# Mutating a minibinder against a regulator of chromosome condensation

The starting design was a 66-residue minibinder whose two helices and long connecting loop lay across strands and loops of its target, the regulator of chromosome condensation from Rotaria magnacalcarata.

Target sequence, possibly a single domain: MIWKQISMGAEHACALTDDGIVYVWGSNDDGQCGQPSKVETVPTPRELRLDNPINAISCGYYHTALVDENGRLLLFGNNEDRQLGRSMPDKFAGPMPVSIPDKVKAVACGNQHTVVLTVNGEVLVSGMK

Starting design: NKKKKKKLKKILKKFQKMQDEIVKEARKDDDDDDDDFSKMPSSNSEDQFKILAILNSIADFLLLLL

Co-folded model of the target and the binder:
């Protein structure tokens, strides 16, 4: 197993392997580990079941962003500041595909915002204004 | 030790505040409440993304030390 990337939130973490497998652990109070709402904490790294391998990860303070091999953006966790690119609901427990006009090349999350770079060089942002 | 962790948390908050201010300044003229993802207005938006990505990497590193 070869690790490609690790990203840290305030109370959770996300790790990516060279094979595109994602592990999550830590707090799930806002769904930031992509687990059902009943799960409050993921105490050890848990493989996140996804449809496609992942090329990039980024953790915000209370949310998580993934970019799959097809350039699709997946977001989950806290959404009280619209950091998941939607006005409602206040949080998403499972990975949610997000509609972006072009394929996503890279992602960077801050405390309460999500920033994406598209393959066409456009930069898009959601969350705290 | 506790004193070093407290200093690291202060540094982390400063870097996170820098990220927030870059995003907030880029979006201050965005009045469209229906836009969930909006284009950052700038001729150098890719350079701004690189700055945000670097700040994100620093924040990840600082969080790892805590």
């Amino acid at each position: 197993m070869i690790w490609k990337q690790i990203s840290m939130g305030a109370e959770h973490a996300c790790a990516l392997t060279d094979d595109g497998i994602v592990y999550v652990w830590g707090s799930n109070d806002d769904g930031q580990c992509g687990q059902p709402s009943k799960v409050e904490t993921v105490p050890t790294p848990r493989e996140l079941r996804l449809d496609n391998p992942i090329n990039a990860i980024s953790c915000g303070y209370y949310h998580t962003a993934l970019v799959d091999e097809n350039g699709r953006l997946l977001l989950f966790g806290n959404n009280e500041d619209r950091q998941l690119g939607r006005s409602m609901p206040d949080k998403f427990a499972g990975p949610m595909p997000v509609s972006i006009p072009d394929k996503v090349k890279a992602v960077a999350c801050g405390n309460q915002h999500t920033v994406v770079l598209t393959v066409n060089g456009e930069v898009l942002v959601s969350g705290m204004k | 030790n506790k004193k070093k962790k407290k200093k690291l948390k202060k540094i982390l908050k400063k870097f996170q505040k820098m990220q927030d201010e870059i995003v907030k300044e880029a979006r201050k003229d965005d009045d469209d409440d229906d836009d969930d993802f909006s284009k950052m207005p700038s001729s150098n938006s890719e350079d701004q993304f690189k700055i945000l990505a670097i700040l994100n990497s620093i924040a990840d590193f600082l969080l790892l030390l805590l």

The binder's first helix ran past target Asn111, His113 and Met128. Its loop paired backbone to backbone with target Val123 and Val125, and set Phe37 among target residues including Leu73, Ile100 and Leu124. Its second helix laid Phe49 over the strands around target Val115 and continued toward target Met8. All structures and effects reported here were computed by structure prediction, and none was measured.

## 1. Q16D, S38Q and L63F

The first mutant combined Q16D, S38Q and L63F, which were predicted to be tolerated, with no clear gain. On the first helix, binder Asp16 hydrogen-bonded to target Tyr61, whereas glutamine had reached target Asn111. Binder Gln38 kept the bond to target Val125, a backbone interaction that needs no particular side chain. Binder Phe63 touched target Met8 but lost Gly9. The starting design remained the parent sequence.

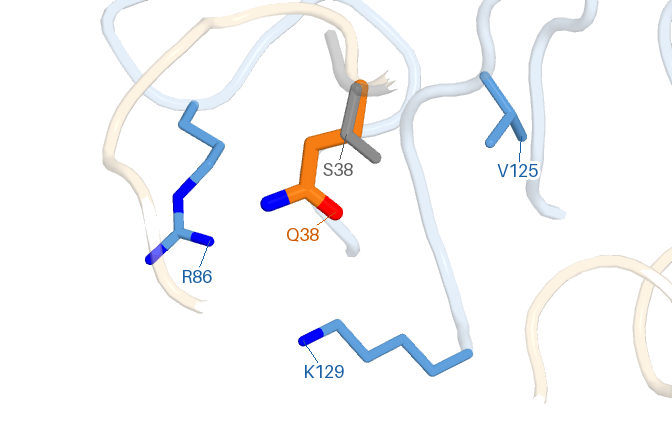
S38Q near target Arg86, Val125 and Lys129, with the old side chain gray, the new one orange and target residues blue. In every panel, a dashed line is a polar contact in that particular model; the text follows the consensus of the predictions, so the two can differ.

## 2. D20S, D36E and S45H

With D20S, D36E and S45H, the mutant was expected to be a weaker binder and was set aside. Binder Asp20, Asp36 and Ser45 had rested against target Met128, Gly85 and Val123, respectively. Histidine may have been too bulky for the serine's place, but the mutant could not be positioned reliably, leaving the cause uncertain.

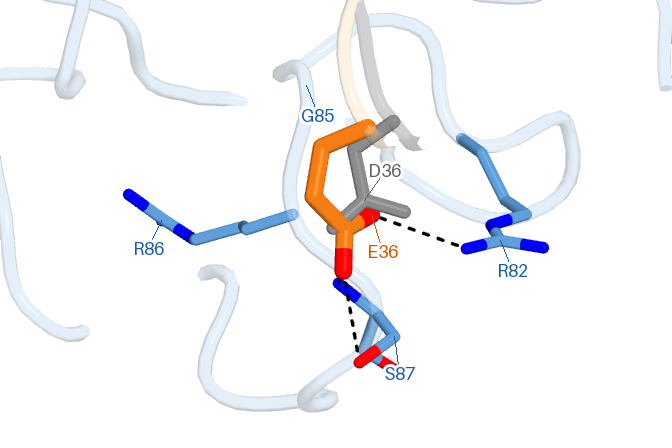
D36E beside target Arg82, Gly85, Arg86 and Ser87.

## 3. Q16D and V23I

Pairing Q16D with V23I was predicted to be advantageous. Binder Asp16 hydrogen-bonded to target Tyr61 while staying against target Asn111. Binder Ile23 met target His113, as valine had, and its extra carbon may have improved the fit. Neither mutation was tested alone, and both entered the parent sequence.

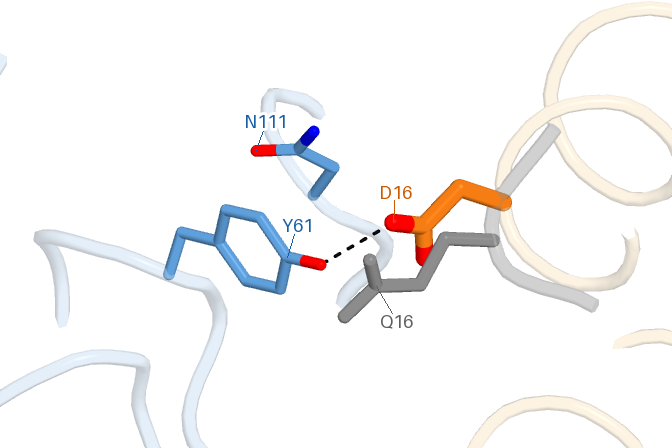
Q16D with target Tyr61 and Asn111.

## 4. D20E, F37A and L52K

The combination of D20E, F37A and L52K was predicted to be severely damaging and was rejected. No dependable arrangement of the complex emerged. Alanine removed the binder ring that had filled the hydrophobic pocket around target Leu73, Ile100 and Leu124, while lysine put a charge where binder Leu52 had covered target Val115. Either could have been costly. Binder Asp20 had only grazed target His113.

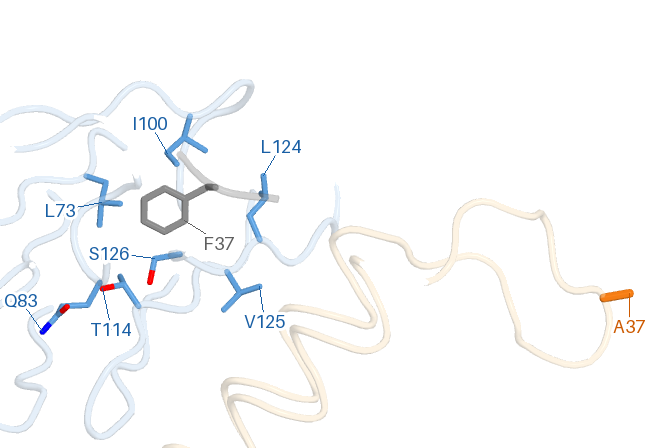
F37A laid onto the parent's pose, among target Leu73, Ile100, Thr114 and Leu124.

## 5. R27Y, F37M and L64E

A mutant bearing R27Y, F37M and L64E was expected to be a much weaker binder, and the parent sequence stood. Its placement was uncertain, so only the old contacts offered clues. Binder Arg27 had hydrogen-bonded to the backbone of target Ser126 and Gly127, which tyrosine would probably do poorly. Methionine lacked the broad, rigid face of binder Phe37, and glutamate brought charge to where binder Leu64 had met target Met8.

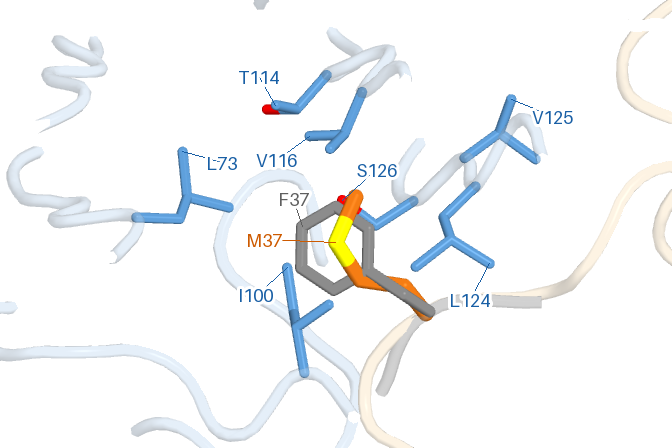
F37M surrounded by target Leu73, Ile100, Val116 and Leu124.

## 6. D30A, S45A and A59Q

Together, D30A, S45A and A59Q were predicted to be advantageous. On the second helix, binder Gln59 reached target Asn111 with a hydrogen bond, where alanine had made no lasting contact. Binder Ala45 stayed against target Val123, offering a nonpolar surface and a greater helix preference than serine. In the loop, binder Ala30 lost a backbone bond to target Lys129. The contributions could not be separated, and all three mutations were carried forward.

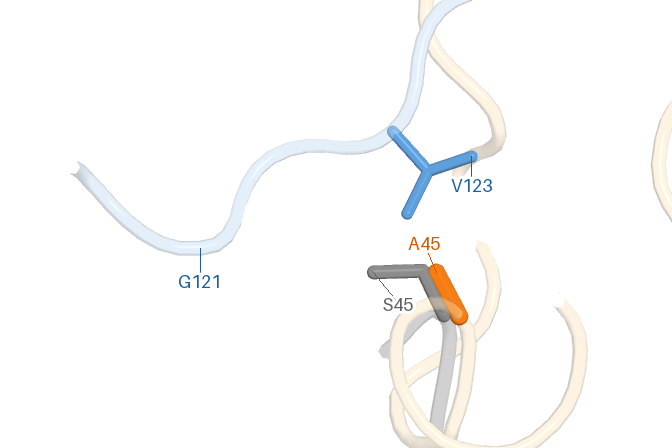
S45A next to target Gly121 and Val123.

## 7. K24R, F37W and L63F

The mutations K24R, F37W and L63F were predicted to be tolerated, but brought no advantage and were not kept. Binder Trp37 touched the same target residues as phenylalanine, suggesting that the pocket could accept a larger aromatic ring. Binder Phe63 added contacts with target Ala10 and Tyr61, while binder Arg24 found no stable partner. Hydrogen bonds to target Asn111 disappeared, possibly offsetting any gain.

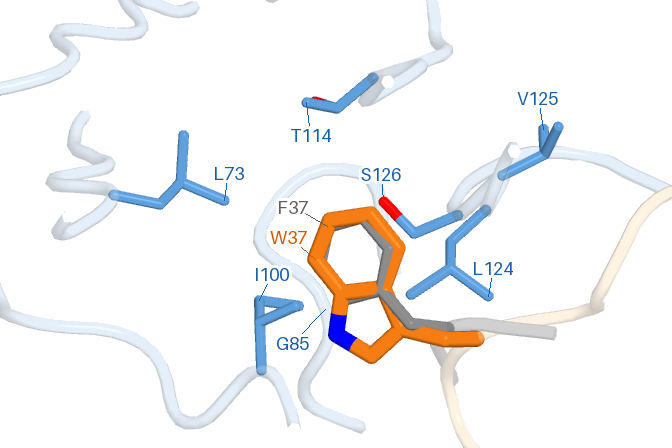
F37W among target Leu73, Gly85, Ile100 and Leu124.

## 8. K39I, N56S and L64A

Introducing K39I, N56S and L64A gave what was expected to be a stronger binder, which became the parent sequence. Binder Ile39 gave up a salt bridge to target Glu122 but stayed on target Leu124. Its branched side chain may have suited the extended backbone there. Binder Ser56 retained hydrogen bonds to target Ser58 and Cys109 but lost that to Cys59, and binder Ala64 scarcely reached target Met8. These losses did not explain the gain, although the first helix acquired new packing against target Tyr61, His113 and Met128.

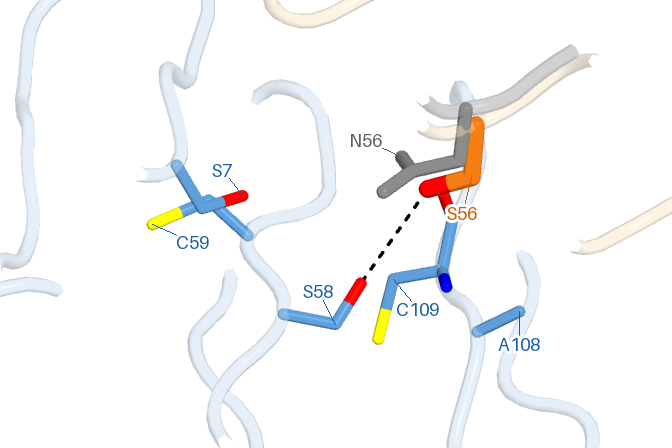
N56S facing target Ser58, Cys59 and Cys109.

## 9. D16I and D35E

The pair D16I and D35E was predicted to be damaging and was dropped. Binder Ile16 lay against target Tyr61 and Asn111, but its side chain could not hydrogen-bond. In the loop, binder Asp35 had bonded to target Ser87 and the backbone of Arg86, whereas the longer glutamate only brushed Arg86. Losing polar contacts at either site could have accounted for the result.

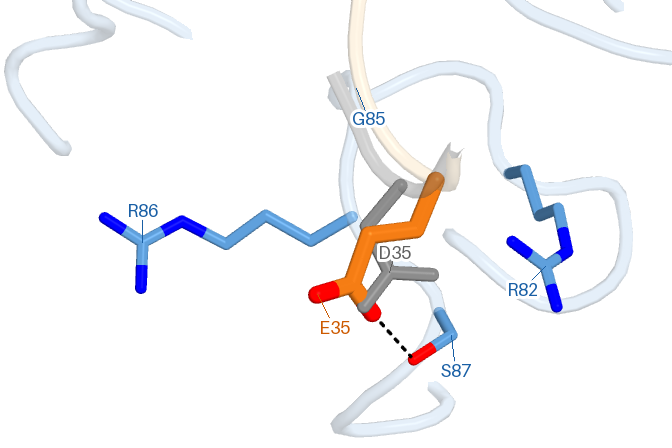
D35E alongside target Gly85, Arg86 and Ser87.

## 10. F37L and L63E

The mutant with F37L and L63E was expected to be a far weaker binder and was discarded. Binder Leu37 still met target Ile100 and Leu124 but no longer reached Leu73, Leu75 or Val98, among others. Hydrophobicity alone was apparently insufficient to fill that pocket. Binder Glu63 also lost the nonpolar contact that leucine had made with target Met8, so both mutations may have contributed.

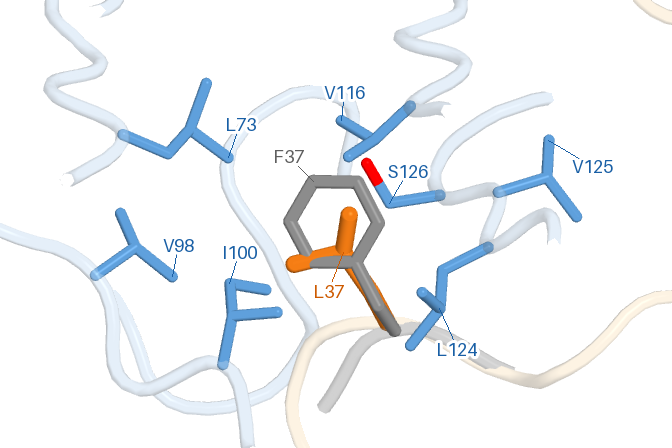
F37L with target Leu73, Val98, Ile100 and Leu124.

## 11. I23A, I39A and E46D

Shortening three side chains through I23A, I39A and E46D was predicted to be highly damaging. Binder Ala23 kept target His113 but lost Val125 and Met128. Binder Ala39 touched target Glu122 instead of Leu124, and binder Asp46 hardly reached target Leu117. Thinner coverage of the target's nonpolar surface was the likely cost, and the parent sequence was retained.

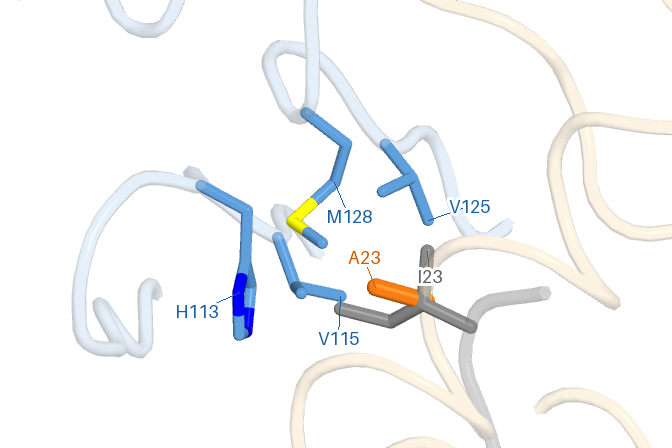
I23A near target His113, Val115, Val125 and Met128.

## 12. D20R, S38Q and L63F

The set D20R, S38Q and L63F was predicted to be advantageous and joined the parent sequence. Binder Arg20 remained against target Met128, and its long side chain added a hydrogen bond to target Gln112. Binder Phe63 spread beyond target Met8 and Gly9 onto Ala10 and Tyr61, while binder Gln38 preserved the backbone pairing with target Val125. S38Q and L63F had appeared without benefit in the first mutant, which hinted at a role for D20R, but the differing backgrounds prevented a firm assignment.

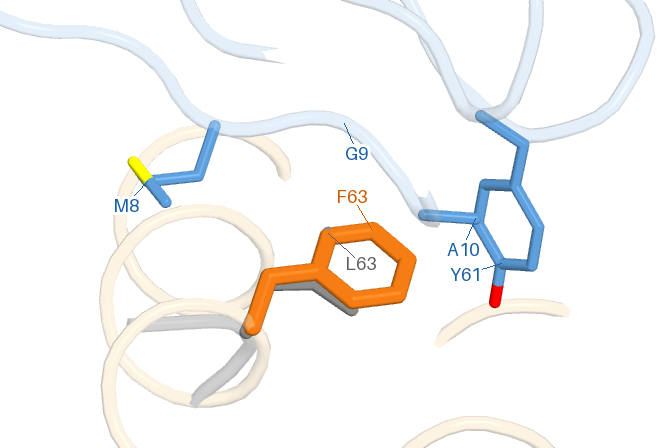
L63F beside target Met8, Gly9, Ala10 and Tyr61.

## 13. D35L, A45L and A53P

With D35L, A45L and A53P, the design was expected to be a much weaker binder and was not pursued. It had no convincing position on the target. Binder Ala53 had sat within the second helix, close to target Ala108, and proline probably disrupted that helix. Leucine may also have crowded the spot where binder Ala45 met target Val123. Binder Asp35 had held no persistent contact in this parent.

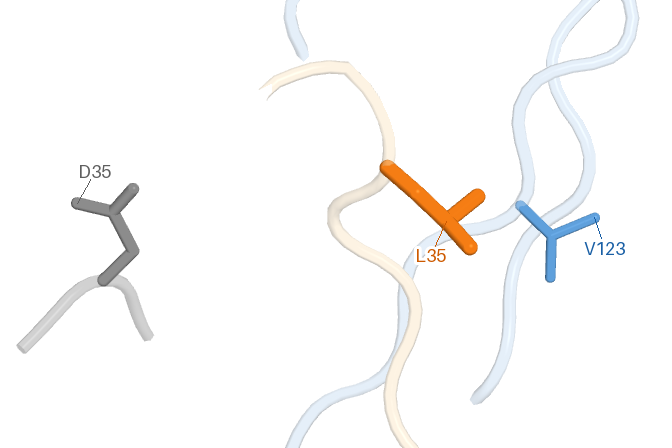
D35L laid onto the parent's pose, with target Val123.

## 14. D36N, A45W and S56Y

Combining D36N, A45W and S56Y was predicted to be severely damaging, so the parent sequence was unchanged. The modelled complex was too uncertain to interpret. Binder Ala45 had fitted against target Val123, and binder Ser56 had bonded to the backbone of target Cys109, so large rings at these sites could have pushed the second helix away. Binder Asp36 had made only glancing contacts.

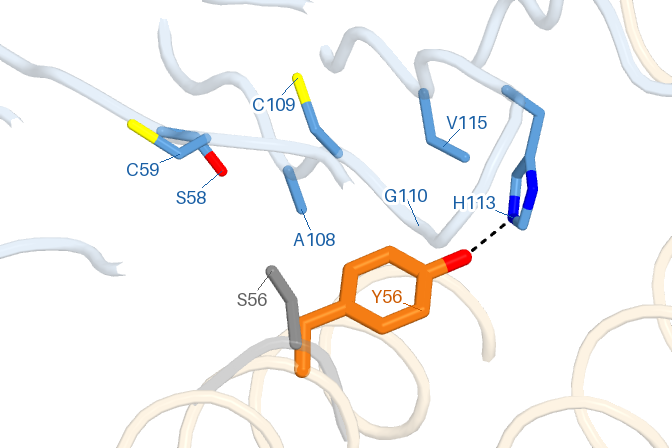
S56Y near target Ser58, Cys59, Cys109 and His113.

## 15. F37L, E46D and F49L

The mutant carrying F37L, E46D and F49L was expected to be a far weaker binder and was rejected. It yielded no trustworthy placement. Binder Phe37 had filled its pocket, and binder Phe49 had spanned target strands from Ala106 to Val123. Leucines probably covered less of both surfaces, while the shorter binder Asp46 may again have fallen short of target Leu117.

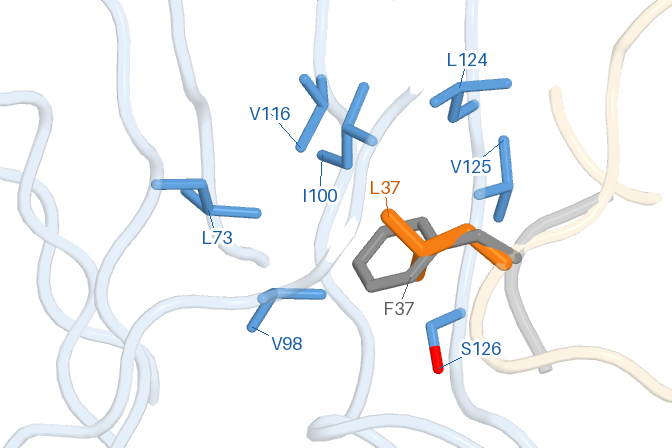
F37L amid target Leu73, Val98, Val116 and Leu124.

## 16. K4M and E46R

The mutations K4M and E46R were predicted to be tolerated, leaving the design about level with the parent sequence, which was kept. Binder position 4 made no consistent contact with either side chain. Binder Arg46 lay against target Gly121 instead of Leu117. The accepted charge reversal suggested that a negative charge was not required there.

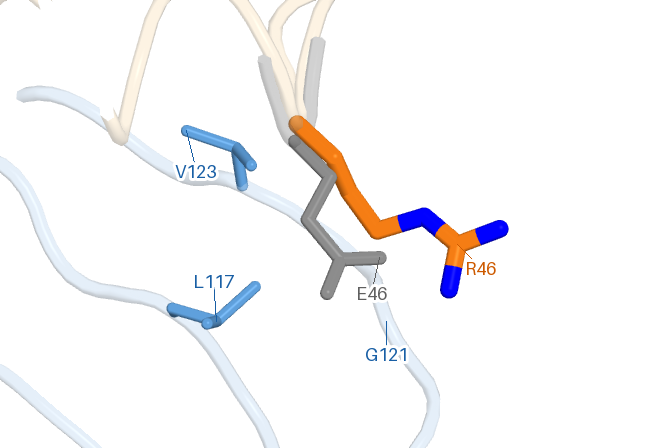
E46R by target Leu117, Gly121 and Val123.

## 17. R27Q and M40K

Together, R27Q and M40K were predicted to be strongly damaging and were not adopted. Binder Gln27 lost arginine's hydrogen bond to the backbone of target Gly127 and only skimmed target Val125. Binder Met40 had paired with the backbone of target Val123 and covered Val123 and Val125, but lysine kept none of this. A charged group probably suited those valines poorly, although either mutation could have driven the decline.

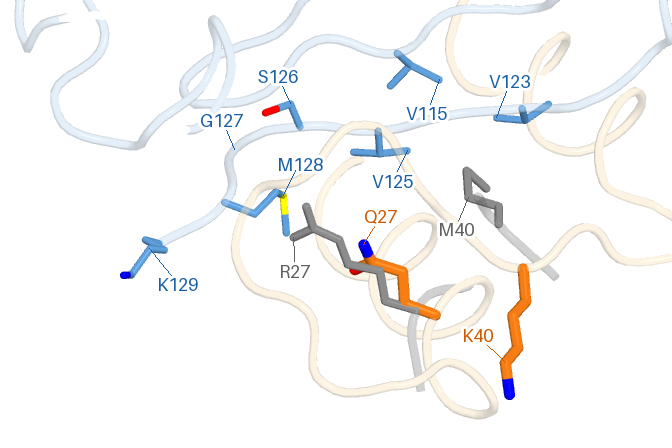
R27Q and M40K with target Val123, Val125, Gly127 and Lys129.

## The final design and the target's preferences

The best design was mutant 12, expected to be a much stronger binder than the start. It carried Q16D, D20R, V23I, D30A, S38Q, K39I, S45A, N56S, A59Q, L63F and L64A.

Final sequence: NKKKKKKLKKILKKFDKMQREIIKEARKDADDDDDDFQIMPSSNAEDQFKILAILSSIQDFLFALL

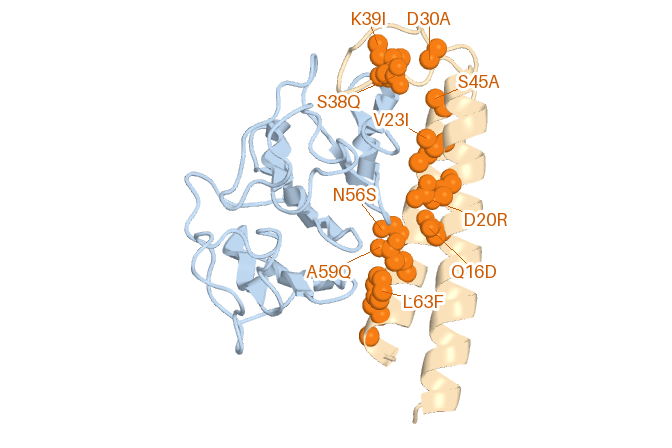
The final complex, with the target pale blue, the binder pale orange and side chains that differ from the start as orange spheres.

Because mutations were made in groups, preferences at single positions remained inferences. The predictions favored an interface built on two aromatic binder residues: position 37, where phenylalanine or tryptophan filled the pocket around target Ile100 and Leu124, and Phe49, which covered the strands around target Val115. Between them, the binder loop paired with the backbone of target Val123 and Val125, supported by nonpolar Ile39 and Met40.

Around this core, the favored binder had substantial hydrophobic side chains at positions 23, 52 and 63, and small ones at 45 and 56. Its Asp16, Arg20, Arg27, Gln59 and Asp60 supplied hydrogen bonds. Binder position 38 accepted serine or glutamine, and position 46 accepted a long side chain of either charge.

The predictions disfavored combinations that removed the aromatic rings, trimmed the isoleucines, put charge on the hydrophobic contacts at binder positions 40, 52 or 63, or replaced binder Arg27. They also argued against bulk at binder positions 45 and 56, and against proline within the second helix.